# A nanobody against the DjlA N-terminal domain-containing protein

The target is a bacterial co-chaperone DjlA N-terminal domain-containing protein, or possibly one domain of it: MDIGLNGFSAAQQRALLELLVLAMYADGHLTTIEDEQLQKLLTAFGHTEEFDRQREFDAAVTRMRPFAQSIQKAKEQALLLADAFTTRSQQKQVYGAVQQMMTSDQHVSSWESTLLSELGLKFRM

The starting binder is a 123-residue nanobody: QVQLQESGGGLVQAGSSLRLACAATGSTFDIIIMGWYRQAPGKQRGMVAIISRDGVTNYADSVKGRFTISRDNAKNTVYLQMNSLKPEDTATYYCHALSSRRTSREREFTDYWGQGTQVTVSS

Here is the predicted structure of the unmutated complex.
Amino acid sequence: MDIGLNGFSAAQQRALLELLVLAMYADGHLTTIEDEQLQKLLTAFGHTEEFDRQREFDAAVTRMRPFAQSIQKAKEQALLLADAFTTRSQQKQVYGAVQQMMTSDQHVSSWESTLLSELGLKFRM
Amino acid sequence: QVQLQESGGGLVQAGSSLRLACAATGSTFDIIIMGWYRQAPGKQRGMVAIISRDGVTNYADSVKGRFTISRDNAKNTVYLQMNSLKPEDTATYYCHALSSRRTSREREFTDYWGQGTQVTVSS
Repeated sequence: MDIGLNGFSAAQQRALLELLVLAMYADGHLTTIEDEQLQKLLTAFGHTEEFDRQREFDAAVTRMRPFAQSIQKAKEQALLLADAFTTRSQQKQVYGAVQQMMTSDQHVSSWESTLLSELGLKFRM
Repeated sequence: QVQLQESGGGLVQAGSSLRLACAATGSTFDIIIMGWYRQAPGKQRGMVAIISRDGVTNYADSVKGRFTISRDNAKNTVYLQMNSLKPEDTATYYCHALSSRRTSREREFTDYWGQGTQVTVSS
């Protein structure tokens, strides 16, 4: 894996995508701005074709579905995913990405606010 | 819109096997996940097994190693092979599909559900 592309391994890229997918379950849709940001992220991870981006997105949604029905399960899973990011620089990038996903929306839900707060505590933000 | 039709439920003895099938019709192009949820009397509906269109699976812990989900994208059909059935598997099994569709303003996610098929496992 080319670590220099955005500083994340393939496993870290998957974990970031999964964190973002967990955050979006609050209202069941993404704005066009949020969807474009997700597409840019997947492109930066090397998925330059739309079919490949959709495959990675679908897989992440599938892996995260068990946690989407309970904020407590979602919190636990988010903290496990966060364990993949061990440097301060990585943690700032992940926190910023999750925060940006939420603030692109006109409303930050209780779900999203809770997940961001937990991630902030984990990363000492 | 999406219509889901389940088949294959029934009454069996513990230790037996069953195979459920669910066919999707209608606007099936946008279906990204298909799978099965179940609900026993007095319980909330819970995930059993789901599969993405590229074959990525996820199973509830209680069924891992006993149940196998598979998907035929050409037929828009999902299958659940249920082996080593236990009385605790008794429930109404609902086929589920998750659709994801991009519009000019947003990407929307829609859940579709079948009417359910009963699985009863006697001791």

The site has two parts. The binder's CDR1 and CDR2 lie against a target helix running from about F51 to P66, while CDR3 pairs backbone to backbone with target G28 to T32, mostly a short strand. Numbering is sequential along each chain and follows no antibody scheme.

All structures and binding outcomes here come from a model, and none has been measured. Each step is made on and compared with the reference, the best design so far.

## The CDR3 loop and the surface around target R65

Say we engineer R102→N into the binder. Gain, loss, or no real change in binding?

A predicted gain, and this design becomes the reference. In CDR3, R102 forms salt bridges with target D35 and E50, whereas the shorter, neutral asparagine has no lasting contact. Binder N58 also stops resting against target P66. Since contacts are only lost, they do not explain the improvement.

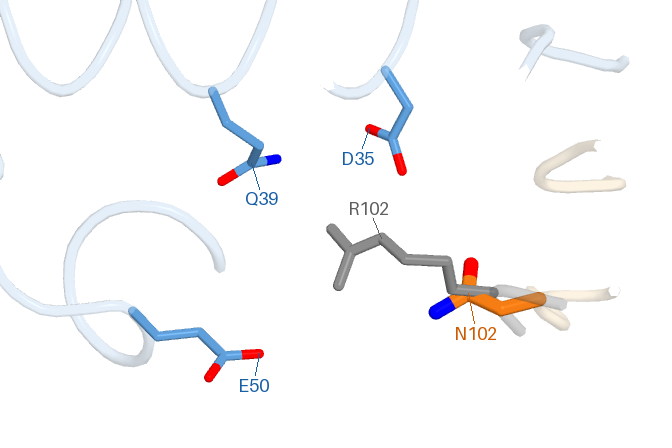
R102→N beside target D35, Q39 and E50, with the old side chain gray, the new one orange and target residues blue. These views use one predicted model apiece and draw its polar contacts as dashes; the description keeps to bonds found in a majority of the models.

Does I32→Y/H96→R leave the binder's affinity intact?

No, predicted affinity drops sharply, and the reference stands. Beforehand, I32 in CDR1 rests against target D58, and H96 in CDR3 hydrogen-bonds to target R65. The variant cannot be placed reliably on the target. An arginine might repel R65, or a tyrosine might crowd the helix, but neither substitution is tested alone.

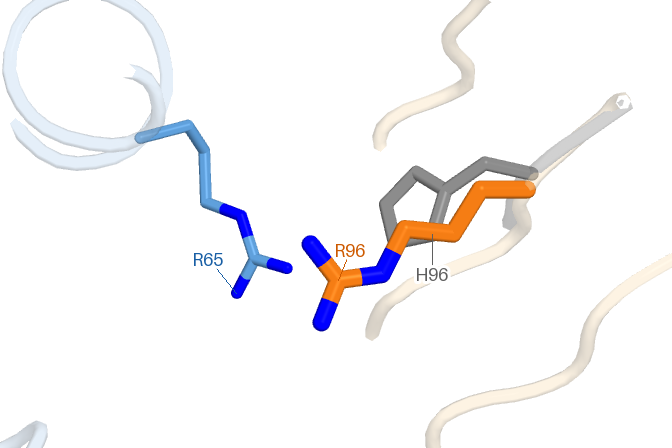
H96→R near target R65, with the variant laid onto the reference's pose.

Can I order I50→Y without worrying about losing binding?

No, binding is expected to fall steeply, so isoleucine stays. This CDR2 residue lies against target T62 and R65. Tyrosine touches both, reaches P66 and hydrogen-bonds to the T62 backbone. Contacts also appear elsewhere, but binder L98 leaves target R65, and binder R105 loses its backbone pairing with target T32. The large ring may fit only by shifting the rest of the interface.

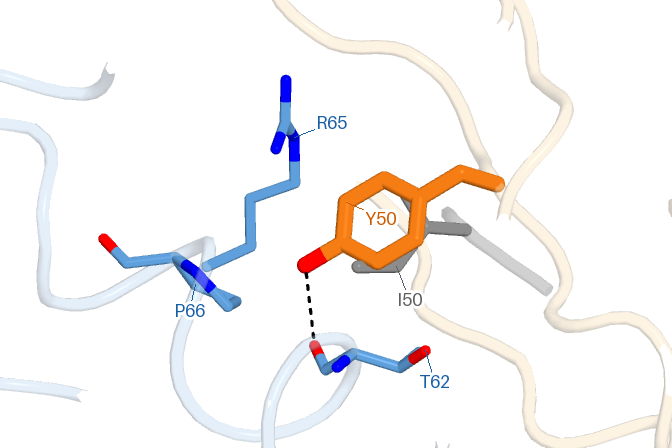
I50→Y with target T62, R65 and P66.

## Along the target strand

Suppose we put E106→L into the binder. Is binding stronger, weaker or much the same?

Much the same in the model, and the reference is unchanged. In CDR3, E106 touches target H29 and hydrogen-bonds to it. Leucine gives up that bond but lies against both H29 and T31, while binder F109 gains contact with target Y25. The added packing may offset the lost bond.

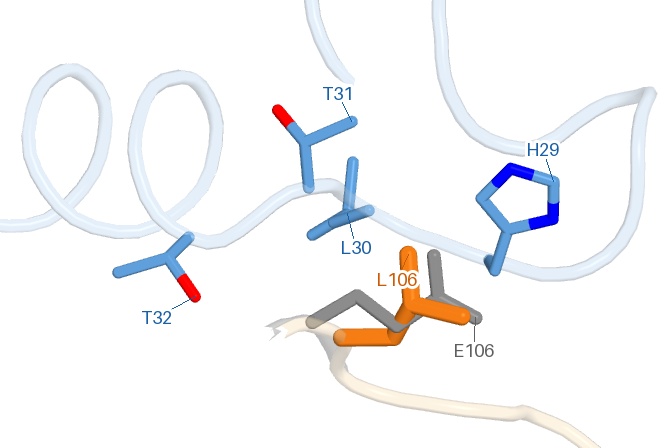
E106→L with target H29, L30, T31 and T32.

Does affinity survive R105→H?

Yes, predicted affinity is intact, though without a gain the substitution is not kept. Arginine and histidine make the same hydrogen bonds to target T32 through the CDR3 backbone, which probably explains why the side chain matters little.

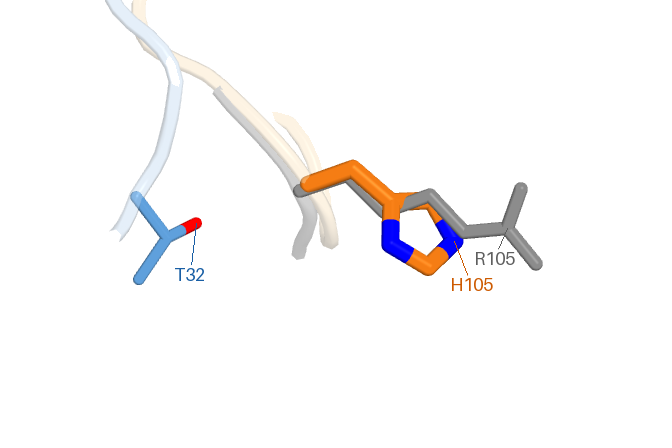
R105→H beside target T32.

## CDR2 on the helix, with CDR1 and CDR3 alongside

Can I order T57→S/N58→D and expect to keep binding?

No, a large loss is predicted, and both CDR2 substitutions are dropped. Binder T57 only grazes target T62, but N58 hydrogen-bonds to the backbone of T62 and R63. Neither replacement holds a steady contact, and binder I50 shifts from target R65 to P66. Aspartate cannot donate hydrogen bonds as asparagine does, a plausible cause, although the serine may contribute.

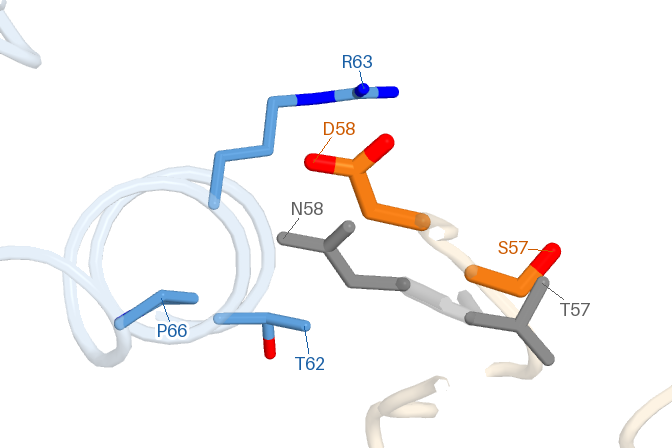
T57→S/N58→D with target T62, R63 and P66.

Say we build in D54→Y/E108→R. Gain, loss, or no real change?

A computed gain, and both substitutions enter the reference. In CDR2, D54 touches target R55 but sits close to the like charge of target D58. Tyrosine removes that charge, spreads against target F51, Q54, R55 and D58, and hydrogen-bonds to Q54. In CDR3, E108 skims target G28 and H29, whereas arginine settles against H29, and binder E106 loses its hydrogen bond there. Less repulsion and broader packing could explain the gain, but the two substitutions' shares cannot be separated.

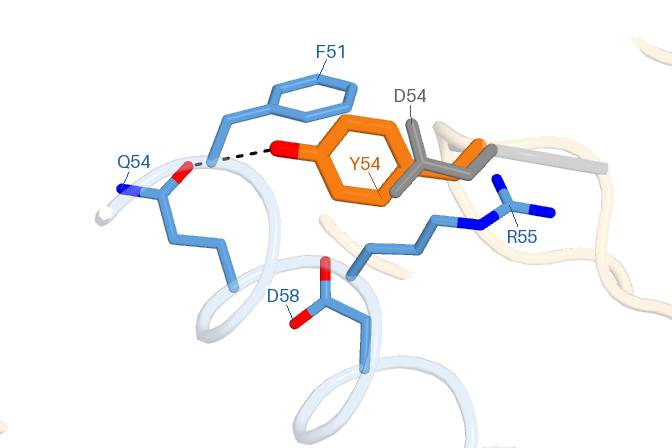
D54→Y with target F51, Q54, R55 and D58.

Does I50→T leave affinity intact?

No, modelled affinity falls a long way, and the reference keeps I50. Where isoleucine covers target T62 and R65, the smaller, more polar threonine just brushes T62. Binder V56 also loses target T62, N58 loses its bond to target R63, and R107 leaves target F57. Together with the tyrosine result, this suggests that position 50 needs a medium-sized hydrophobic side chain.

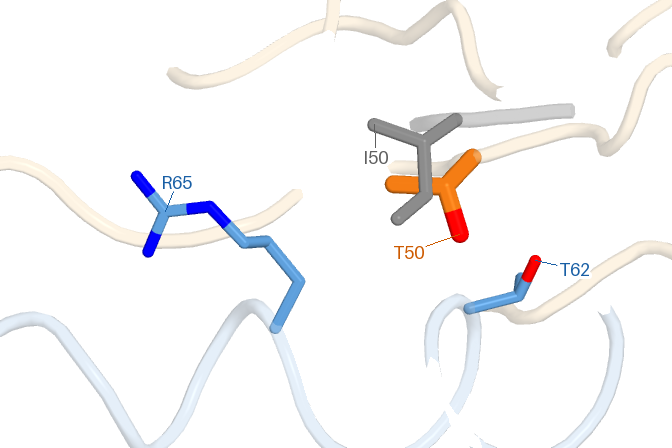
I50→T with target T62 and R65.

Could I order V56→T/N102→R without risking binding?

Yes, binding is predicted to improve, and the pair joins the reference. In CDR2, threonine resembles valine in shape and keeps its contacts with target A59 and T62. The restored R102 forms a salt bridge with target D35, where asparagine has no steady partner. Binder R107 gains packing against D35, and the E106 backbone gains a bond to target T32. These additions may help, but removing R102 is also favorable in the starting design, so the arginine cannot simply take the credit.

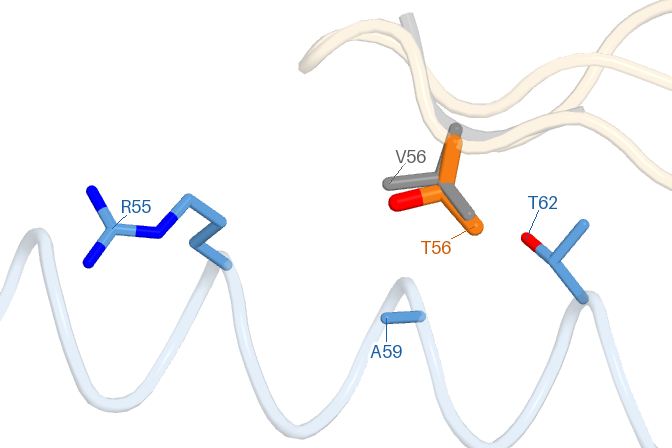
V56→T with target R55, A59 and T62.

What if we engineer in I50→L/E106→Y? Does binding rise, fall or hold?

It is predicted to hold, and the reference stays. Leucine keeps target R65 but loses T62, as does binder T56. Tyrosine at 106 still lies against target H29, without the backbone bond to T32. Leucine's likeness to isoleucine in size and oiliness may be why this pair is tolerated.

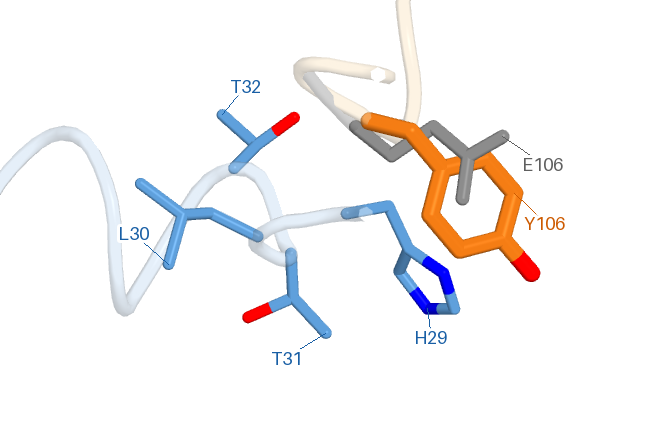
E106→Y with target H29, L30, T31 and T32.

Is affinity preserved with I33→T/Y54→W?

No, computed affinity drops, and neither is kept. In CDR1, I33 spans target V61, T62 and R65, while threonine reaches only T62. Tryptophan at binder position 54 covers the same residues as tyrosine but hydrogen-bonds to target D58 in place of Q54. The thinner hydrophobic contact, the changed bond or both could be responsible.

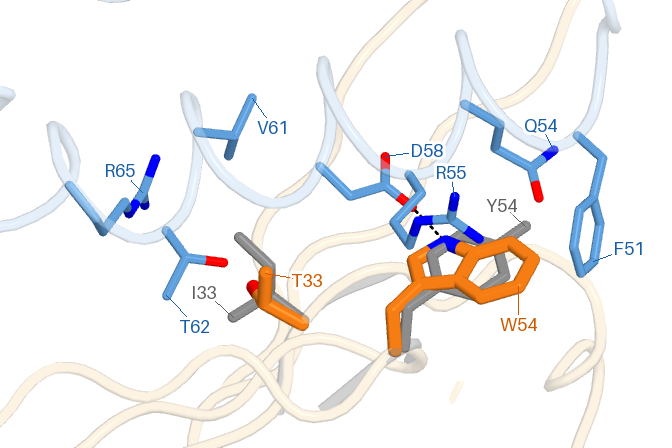
I33→T/Y54→W with target F51, Q54, R55, D58, V61, T62 and R65.

## Around target G28 and across to the helix

Can I order F109→Q without worrying about binding?

Yes, binding is expected to hold steady, though the reference retains F109. This CDR3 ring nestles against target M24, G28, H29, L30 and F57. Glutamine touches just Y25 and G28 but preserves the backbone bond to G28. Meanwhile binder R107 picks up target Y25 and L30, and E106 hydrogen-bonds to target H29, which may make up for the missing ring.

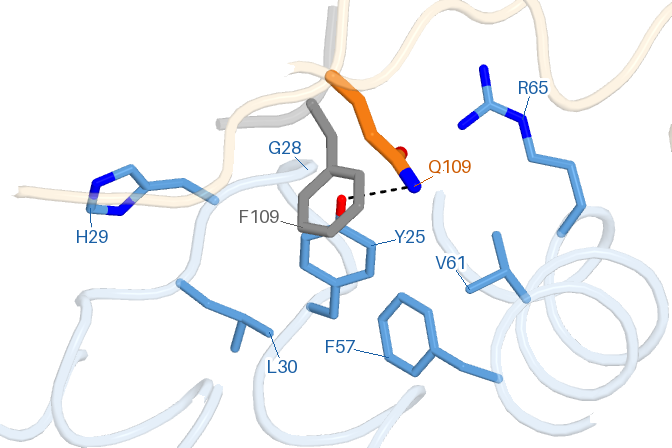
F109→Q with target Y25, G28, H29, L30, F57, V61 and R65.

Say we introduce I50→Q/S52→R. Gain, loss, or no real change?

A large predicted loss, so the pair is discarded. In the reference's CDR2, I50 sits against target T62 and R65, and S52 lightly touches target D58 and T62. The variant has no dependable bound arrangement from which to read contacts. A polar residue at 50 may be unsuitable, or arginine too bulky at 52.

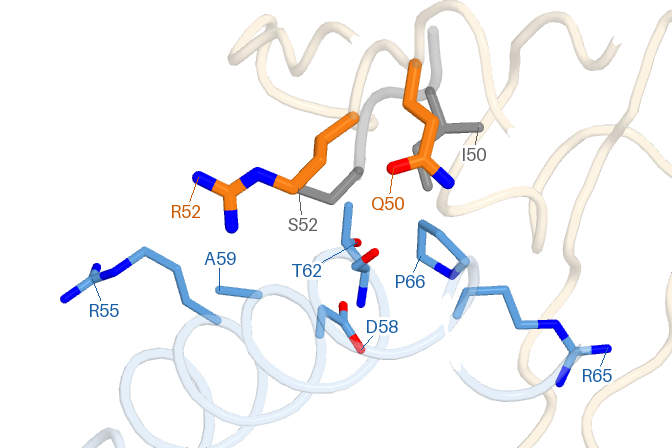
I50→Q/S52→R with target R55, D58, A59, T62, R65 and P66.

Does R108→K leave affinity intact?

Yes, predicted affinity is about the same, and R108 stays. Arginine leans on target H29, while lysine only skims G28 and H29. Both are long and positively charged, and close contact at this CDR3 position seems dispensable.

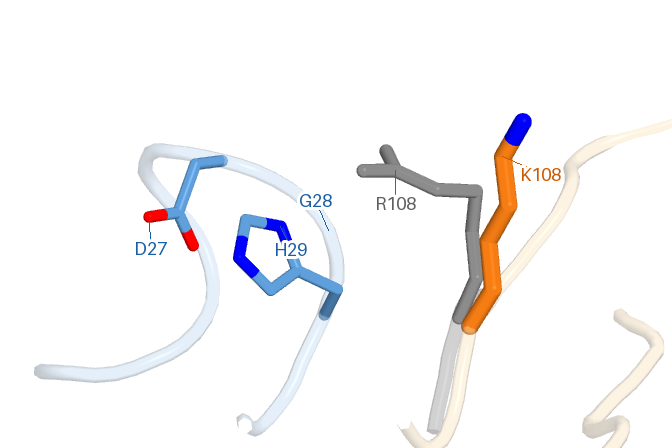
R108→K with target D27, G28 and H29.

Is T57→N/S104→L safe to order, as far as binding goes?

Yes, modelled binding holds steady, and the reference is unchanged. Either residue at CDR2 position 57 makes only glancing contact with target T62. Position 104 in CDR3 bonds to target T32 through its backbone, which leucine also does. Neither side chain appears to contribute much.

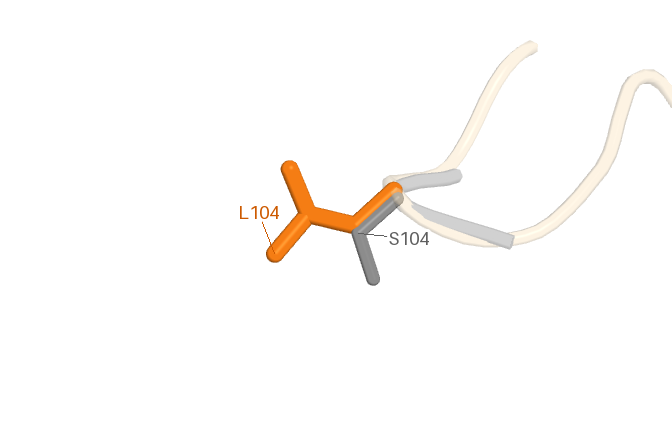
S104→L, with no target residue close enough to be drawn.

Suppose we make I33→V. Is binding stronger, weaker or much the same?

Much the same by prediction, so I33 remains. Isoleucine reaches from CDR1 to target V61, T62 and R65, whereas valine, one carbon smaller, just grazes V61 and T62. Some packing here is apparently expendable, at least while the side chain stays hydrophobic.

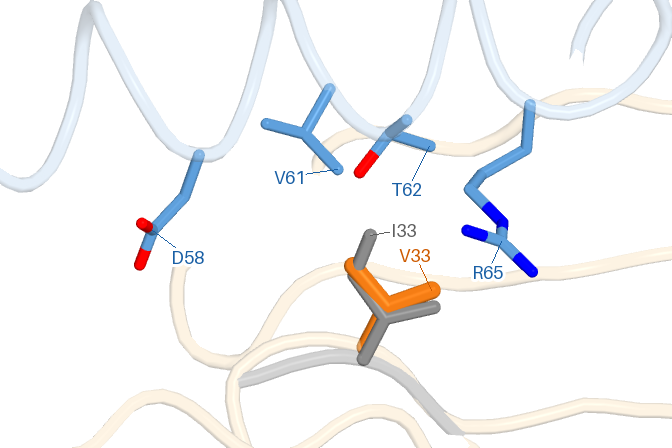
I33→V with target D58, V61, T62 and R65.

## The whole interface

The best design carries D54→Y/V56→T/E108→R, with position 102 back at its original arginine. It is predicted to bind far better than the start, with a confidently modelled interface.

Its sequence is: QVQLQESGGGLVQAGSSLRLACAATGSTFDIIIMGWYRQAPGKQRGMVAIISRYGTTNYADSVKGRFTISRDNAKNTVYLQMNSLKPEDTATYYCHALSSRRTSRERRFTDYWGQGTQVTVSS

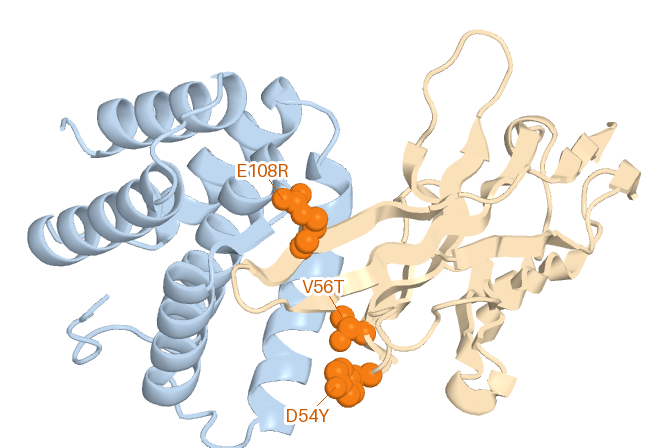
The whole final complex, with the target pale blue, the binder pale orange and side chains that differ from the start as orange spheres.

What does this target want from a binder?

Along the helix, the predictions favor a medium-sized aliphatic residue at binder position 50, facing target T62 and R65, and a hydrophobic one at 33. They also favor N58, which bonds to the target backbone, and designs with Y54 against target F51 to D58 and T56 against A59 and T62, though this evidence comes from paired substitutions. Binder R53 and D111 supply opposite charges for target D58 and R65.

Along the strand, the predictions favor a CDR3 backbone that hydrogen-bonds to target G28, L30 and T32, with R107 and, in the best design, R102 meeting target D35. Side chains at binder positions 104, 105, 106, 108 and 109 tolerate the replacements tried.

The changes to avoid, by these predictions, are a bulky aromatic or small polar residue at binder position 50, and the pairs I32→Y/H96→R, T57→S/N58→D, I50→Q/S52→R and, less severely, I33→T/Y54→W.